The target is a DUF1918 domain-containing protein from Frankia.

Target sequence: MRAHPGDTLVVHRHTTRQPDRLGEIFEVRSVAGDPPFAVRWSGTGHVSFVYPGPDAEIRHRDEEACGGAG

Starting nanobody, numbered sequentially along the chain: EVQLVESGGGLVQPGGSLRLSCAASGRISSDYIMGWYRQAPGKGRELVAGILHDGSLRGYADSVKGRFTISRDNAKNTLYLQMNSLRPEDTAVYYCAFIDLSLHPFGEIEPNYWGQGTLVTVSS

Backbone model:
Amino acid sequence: MRAHPGDTLVVHRHTTRQPDRLGEIFEVRSVAGDPPFAVRWSGTGHVSFVYPGPDAEIRHRDEEACGGAG
Amino acid sequence: EVQLVESGGGLVQPGGSLRLSCAASGRISSDYIMGWYRQAPGKGRELVAGILHDGSLRGYADSVKGRFTISRDNAKNTLYLQMNSLRPEDTAVYYCAFIDLSLHPFGEIEPNYWGQGTLVTVSS
């Protein structure tokens, strides 16, 4: 799972009734965007390093693809 | 198997500066993060800053960003925290922490080893 600074980490909770946990990825270790990521969690603003698992997804801040369906 | 020795804490006036050091020794893995955490009275331990072993990844708590700088000396396996523009709310015990990335499962990464802590007091 790869990310760039400015992307949003979305962590799904174990039940569908709990809100997703959101964080801003503000640093990555390399241009390839490999984990772990430096993440600032929304709400609390606390920072942690995260190795995202299967319950997580990355939402990219900058869309470079031209979405013709638009 | 990793030993962490902190130094540099003390009493400092608001607006002052202080530099913390943490020497790491023992079985040091090839892929790791070192960091500084702090625990203020009545509060939990929170991450202040962390740095990947090669310096390619740094993270700062928002409360210290722009005032604190984390760095390391590869030759000495030593972690530094330069703390500038100190405020009374920075008063806490500061802990050096070591995270072995080869051992971590998925999720938020937790330190494997902790130092004994060094007290920083910011007061006039």
């Amino acid at each position: 799972m790869r990310a760039h600074p400015g992307d949003t980490l979305v962590v799904h909770r174990h039940t569908t009734r709990q809100p997703d946990r959101l964080g801003e990825i503000f640093e990555v270790r390399s241009v390839a965007g490999d984990p772990p990521f430096a993440v600032r969690w929304s709400g609390t603003g606390h920072v942690s390093f995260v190795y995202p698992g299967p319950d997580a997804e990355i939402r990219h801040r900058d869309e470079e693809a031209c979405g013709g369906a638009g | 198997e990793v030993q962490l020795v902190e130094s540099g804490g003390g009493l400092v006036q608001p607006g002052g500066s202080l530099r913390l050091s943490c020497a790491a020794s023992g079985r040091i893995s090839s892929d790791y993060i070192m960091g500084w955490y702090r625990q203020a009275p009545g509060k939990g331990r929170e991450l202040v800053a962390g740095i990947l072993h090669d310096g390619s990844l740094r993270g700062y708590a928002d409360s210290v960003k722009g005032r604190f700088t984390i760095s390391r000396d590869n030759a000495k396996n030593t972690l530094y925290l330069q703390m500038n523009s100190l405020r009374p709310e920075d008063t806490a015990v500061y802990y050096c922490a070591f995270i072995d990335l080869s051992l971590h499962p998925f999720g938020e990464i937790e330190p494997n080893y902790w130092g004994q802590g060094t007290l920083v007091t910011v007061s006039s």

The structures and binding effects described here may be plausible, but they are computed rather than measured.

## Positions 58 and 107

What happens when the nanobody takes R58L in CDR2 and G107N in CDR3?

The variant ranks lower, so the starting design remains the parent. The binder's Arg58 only grazes the target, while its Gly107 forms a backbone hydrogen bond with target Tyr51. The variant cannot be placed reliably on the target, so contacts cannot show which mutation is responsible.

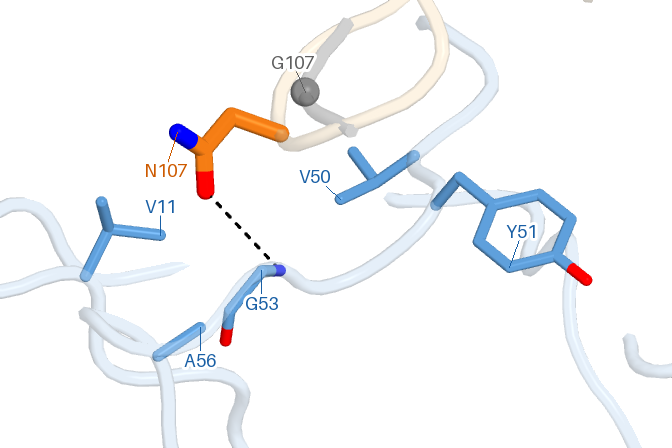
G107N near target Val50, Tyr51 and Gly53, with the old side chain gray, the new one orange and target residues blue. Dashes in these pictures mark polar contacts in a single prediction; the text counts only contacts that most of the models share.

## Positions 59 and 106

How does G59A in CDR2 fare alongside F106L in CDR3?

Predicted affinity increases, and this variant becomes the parent. Ala59 rests against target Phe26 and Phe49, which glycine hardly reached. Leu106 keeps only Gly53 of the target's Tyr51–Pro54 stretch that phenylalanine covered. The added methyl plausibly fills a hydrophobic gap, though either mutation could account for the gain.

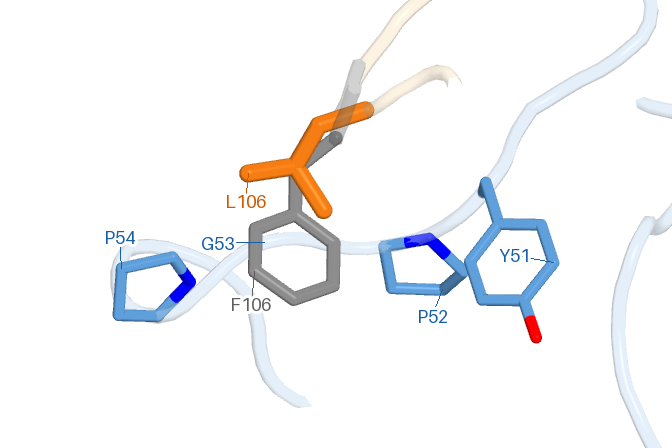
F106L beside target Tyr51, Pro52, Gly53 and Pro54.

## Position 101

What does L101E do in CDR3?

The modelled interaction gets weaker. The binder trades a nonpolar contact with target Pro36 for packing and a hydrogen bond with Tyr51, and its Ile109 loses target Val50. The new bond may not repay the cost of partly burying a charge.

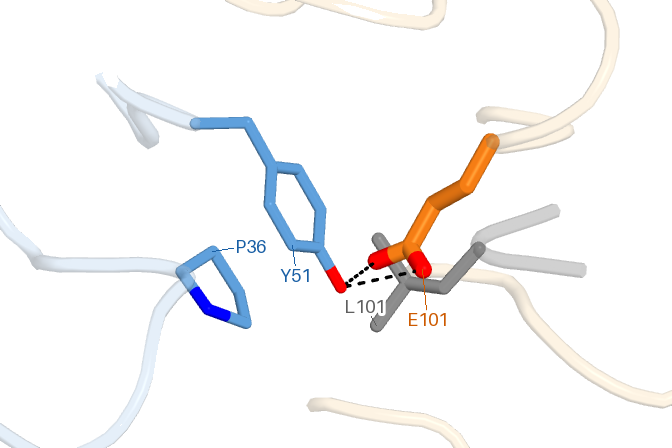
L101E with target Pro36 and Tyr51.

## Position 31

Does D31Q in CDR1 change the ranking?

Predicted binding is essentially unchanged, and the parent stays. Asp31's salt bridge to target Arg29 disappears, and glutamine finds no steady partner. The binder's Ser56 gains hydrogen bonds to target Arg29 and Ser30, perhaps compensating for this and for packing lost elsewhere.

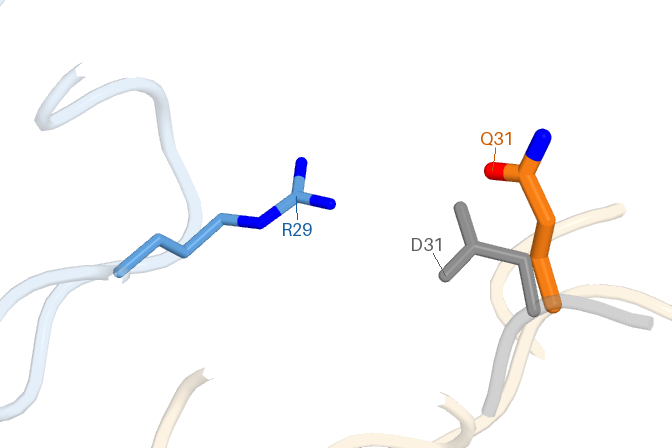
D31Q with target Arg29.

## Positions 53 and 106

What follows from H53K in CDR2 with L106Y in CDR3?

The predicted effect is negative. The binder's His53 brushes target Arg29, whereas lysine makes no lasting contact, possibly because like charges repel. Tyr106 reaches target Tyr51 and Pro52 as well as Gly53, but this broader coverage brings the pair no net benefit.

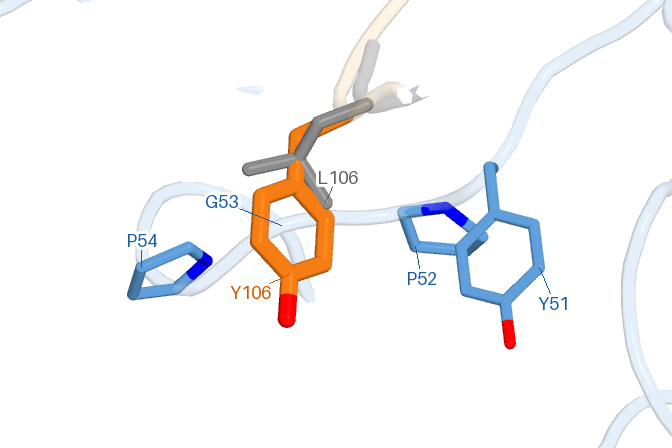
L106Y beside target Tyr51, Pro52, Gly53 and Pro54.

## Positions 106 and 107

How do the neighboring CDR3 mutations L106T and G107A fare?

Predicted affinity decreases. Threonine only skims the target loop where leucine met Gly53. Ala107 preserves the backbone bond to target Tyr51, but the binder's Glu108 loses its hydrogen bonds to Trp41 and His46. Either mutation might shift CDR3 enough to unsettle that glutamate.

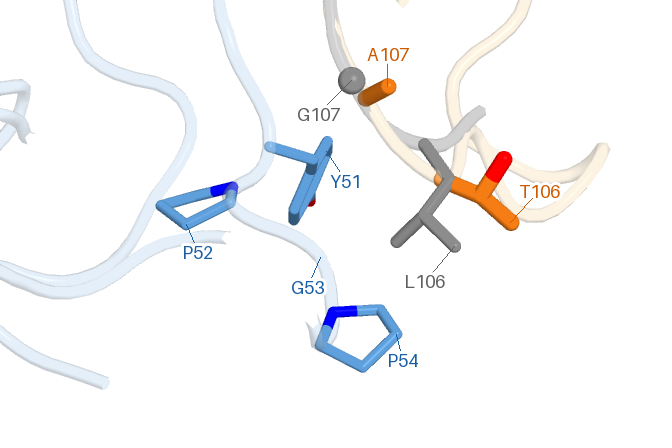
G107A and L106T with target Tyr51, Pro52, Gly53 and Pro54.

## Positions 33 and 99

What is the effect of I33Q in CDR1 plus I99L in CDR3?

Predicted binding is sharply reduced. Gln33 still lies against target Phe49, but puts a polar amide where a hydrocarbon was. Leu99 loses isoleucine's faint contact with that ring, and the binder's framework Leu47 loses its contact too. A disrupted hydrophobic cluster around Phe49 is a likely explanation, despite new contacts at target Pro36 and Arg29.

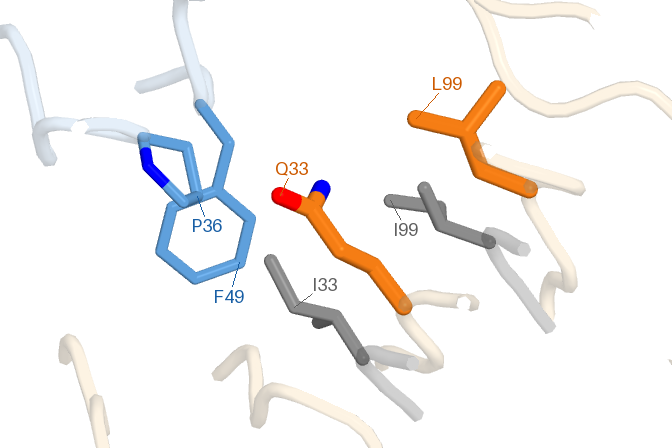
I33Q and I99L with target Pro36 and Phe49.

## Positions 58 and 101

Where does R58H in CDR2 with L101F in CDR3 rank?

It ranks lower than the parent. Histidine, like arginine, grazes target Glu27, and phenylalanine, like leucine, contacts target Pro36. These nearly identical contacts do not explain the decline.

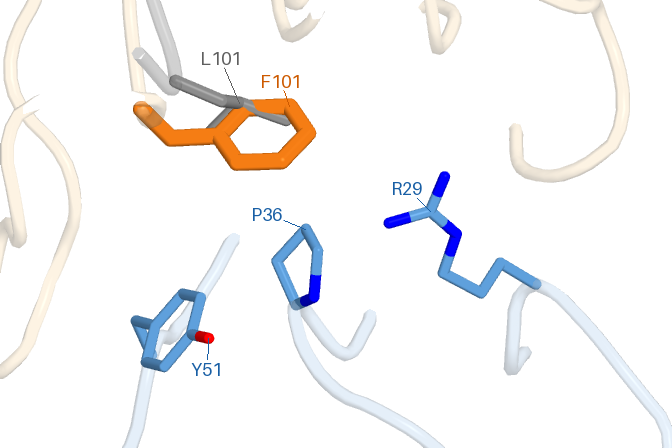
L101F with target Arg29, Pro36 and Tyr51.

## Position 106

What happens with L106N alone?

Predicted affinity stays about level, and the parent keeps its leucine. Asparagine replaces packing against target Gly53 with a hydrogen bond to that residue's backbone. The two ways of engaging this loop appear roughly equivalent.

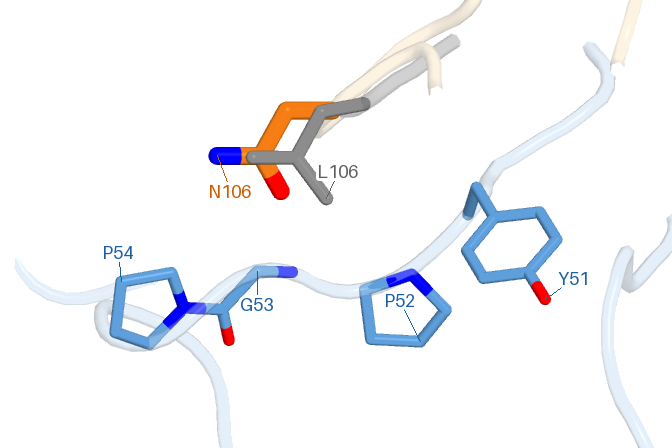
L106N beside target Tyr51, Pro52, Gly53 and Pro54.

## Position 106 again

And with L106P?

The modelled interaction weakens. Proline makes only glancing contact with target Tyr51, Pro52 and Gly53. It offers neither leucine's reach nor asparagine's hydrogen bond, and its ring may also constrain CDR3 unfavorably.

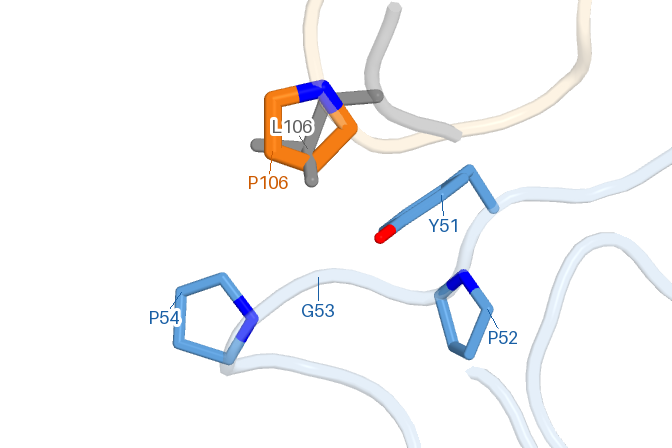
L106P beside target Tyr51, Pro52, Gly53 and Pro54.

## Position 59

How does CDR2 respond to A59L?

Predicted binding is reduced. Leucine keeps alanine's contacts with target Phe26 and Phe49 and adds Ala38, Val47 and Ser48. Touching more residues need not mean fitting better: the space probably accommodates a methyl but is crowded by a larger group.

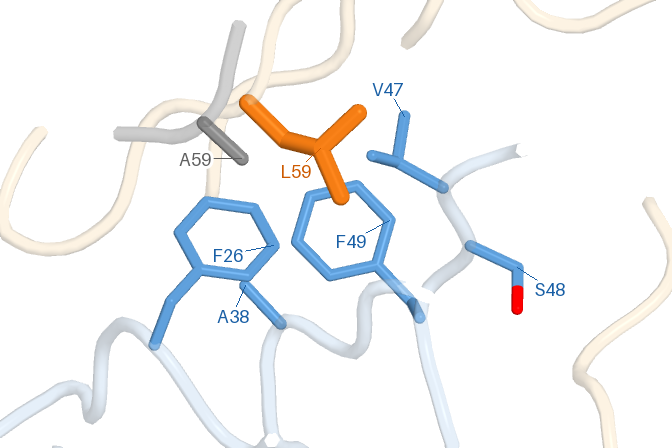
A59L among target Phe26, Ala38, Val47, Ser48 and Phe49.

## Position 107

What does G107Y do by itself?

The variant ranks lower. Tyrosine retains the backbone bond to target Tyr51 and adds contacts with Val11 and Pro52, but the binder's Glu108 loses its hydrogen bond to His46. That bond also vanishes in the variant containing G107A, suggesting that glycine's flexibility helps position its neighbor.

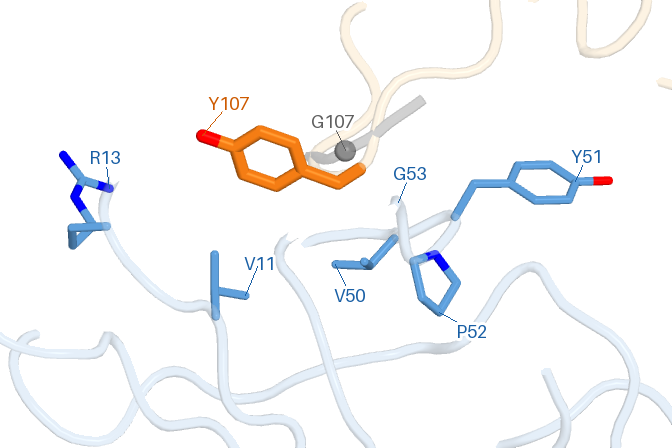
G107Y with target Val11, Val50, Tyr51 and Pro52.

## Position 50

What comes of G50S in the binder's CDR2?

Predicted affinity decreases. Glycine scarcely meets target Phe49, while serine presses against it. A hydroxyl with no hydrogen bond to the target may be poorly suited to this tight, nonpolar setting.

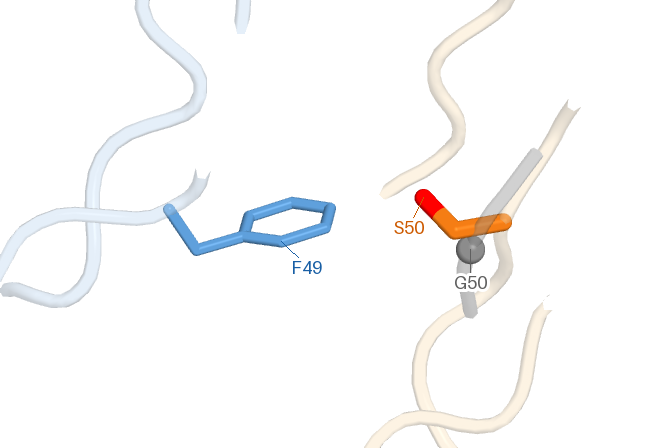
G50S next to target Phe49.

## Position 109

How much does I109L in CDR3 matter?

Predicted affinity increases greatly, and this variant becomes the parent. Leucine keeps the backbone bond to target Phe49 and the packing against Phe49 and Val50. It gives up Tyr51, and the binder's Leu101 loses target Pro36. These contacts do not explain the gain, though moving the side chain's branch away from the backbone may allow a less strained fit.

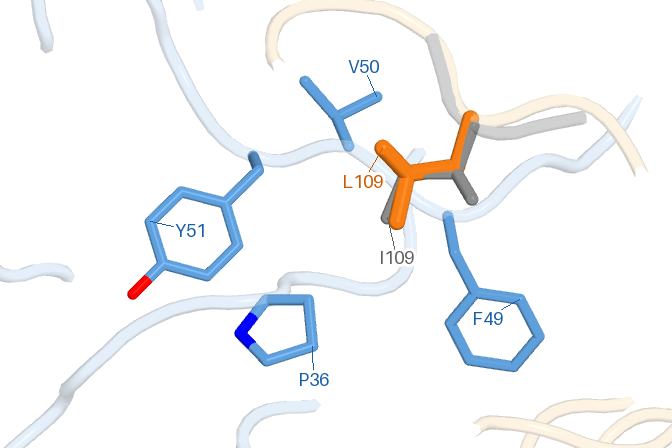
I109L with target Pro36, Phe49, Val50 and Tyr51.

## Positions 56 and 108

What happens when S56R in CDR2 accompanies E108D in CDR3?

The predicted effect is negative. Arg56 contacts target Arg29 as serine does, but brings like charges together. Asp108 keeps the salt bridge to target Arg21 and the hydrogen bond to Ser48, yet loses the bonds to Trp41 and His46 and glutamate's packing. Shorter reach, repulsion or both could be responsible.

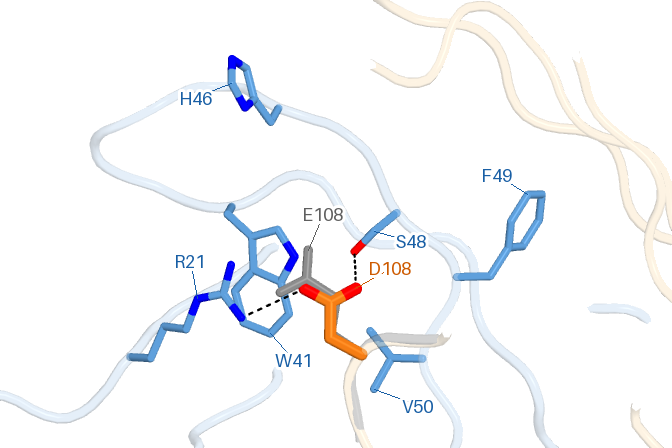
E108D with target Arg21, Trp41, His46 and Ser48.

## Positions 59 and 107

How does A59G fare when combined with G107Y?

The modelled interaction gets much weaker. Without its methyl, binder position 59 hardly reaches target Phe26 and Phe49. Tyr107 contacts target Val11 and hydrogen-bonds to Arg21, but the binder's Glu108 again loses His46. The drop exceeds that for G107Y alone, hinting that Ala59 contributes, although the parents differ.

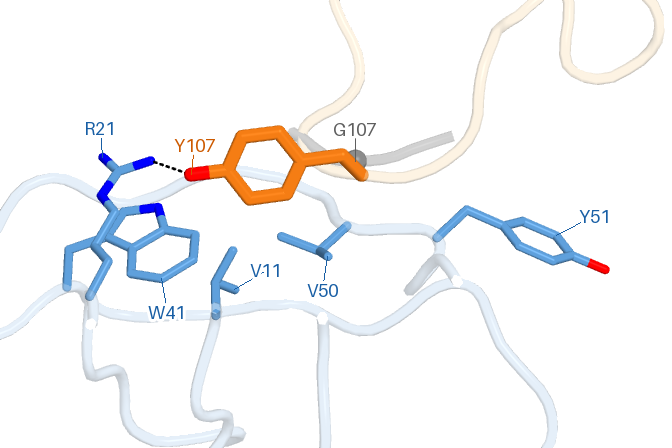
G107Y with target Val11, Arg21, Trp41 and Tyr51.

## Positions 54 and 106

What is the result of D54Q in CDR2 with L106Y?

Predicted binding is reduced. In this parent, Asp54 forms a salt bridge with target Arg29. Glutamine makes no steady contact, and the binder's Asp31 takes over the bridge. Tyr106 adds target Tyr51 to its Gly53 contact. Both variants carrying L106Y rank lower, but neither tests it alone.

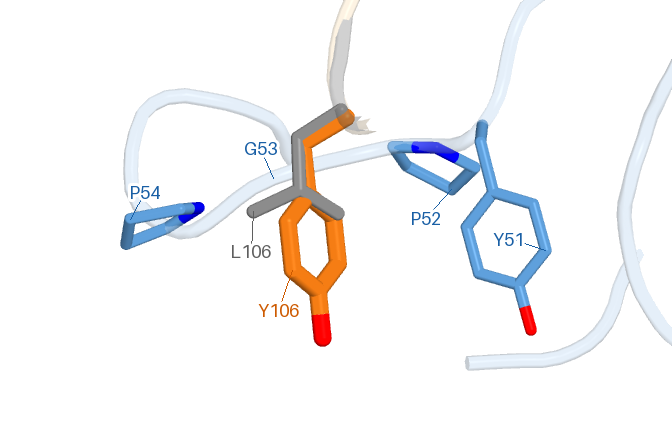
L106Y beside target Tyr51, Pro52, Gly53 and Pro54.

## Positions 107 and 108

What do G107K and E108G do together in CDR3?

Predicted affinity falls steeply. Lys107 loses the backbone bond to target Tyr51, and Gly108 has none of glutamate's contacts with Arg21, Trp41, His46 and Ser48. The binder's Leu106 also leaves target Gly53. The pair seems to dismantle the loop's polar anchor.

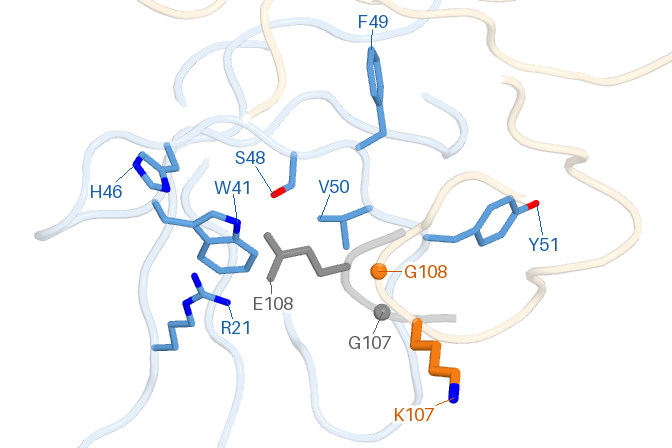
E108G and G107K with target Arg21, Trp41, His46, Ser48 and Tyr51.

## What the predictions favor

The best design carries G59A, F106L and I109L. It ranks far higher than the start, and its interface is modelled with confidence.

Final sequence: EVQLVESGGGLVQPGGSLRLSCAASGRISSDYIMGWYRQAPGKGRELVAGILHDGSLRAYADSVKGRFTISRDNAKNTLYLQMNSLRPEDTAVYYCAFIDLSLHPLGELEPNYWGQGTLVTVSS

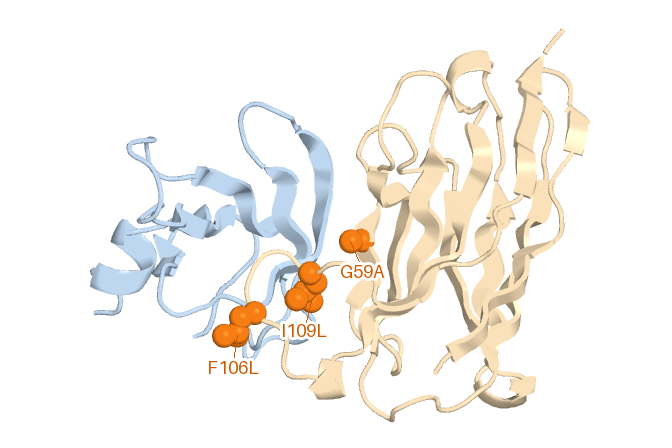
The final complex, with the target pale blue, the binder pale orange and side chains that differ from the start as orange spheres.

The predictions favor a closely fitted nonpolar surface around target Phe49, supplied by the binder's Ile33, Leu47, Leu57, Ala59 and Leu109. Leucine at 109 gives the clearest single gain. Small residues suit the tight spots: alanine at 59 and glycine at 50.

In CDR3, they favor backbone hydrogen bonds from Gly107 and Leu109 to target Tyr51 and Phe49. Between them, Glu108 has the charge and length to reach target Arg21, Trp41, His46 and Ser48. Leucine or asparagine serves at 106. The binder's Asp54 and Asp62 complement target Arg29 and Arg40, while Asp31 appears dispensable.

The predictions argue against bulk at binder positions 59 and 107, serine at 50, glutamate at 101 and proline at 106. Less certainly, since the evidence comes from paired mutations, they also discourage a polar residue at 33, a shorter side chain at 108 and positive charge near target Arg29.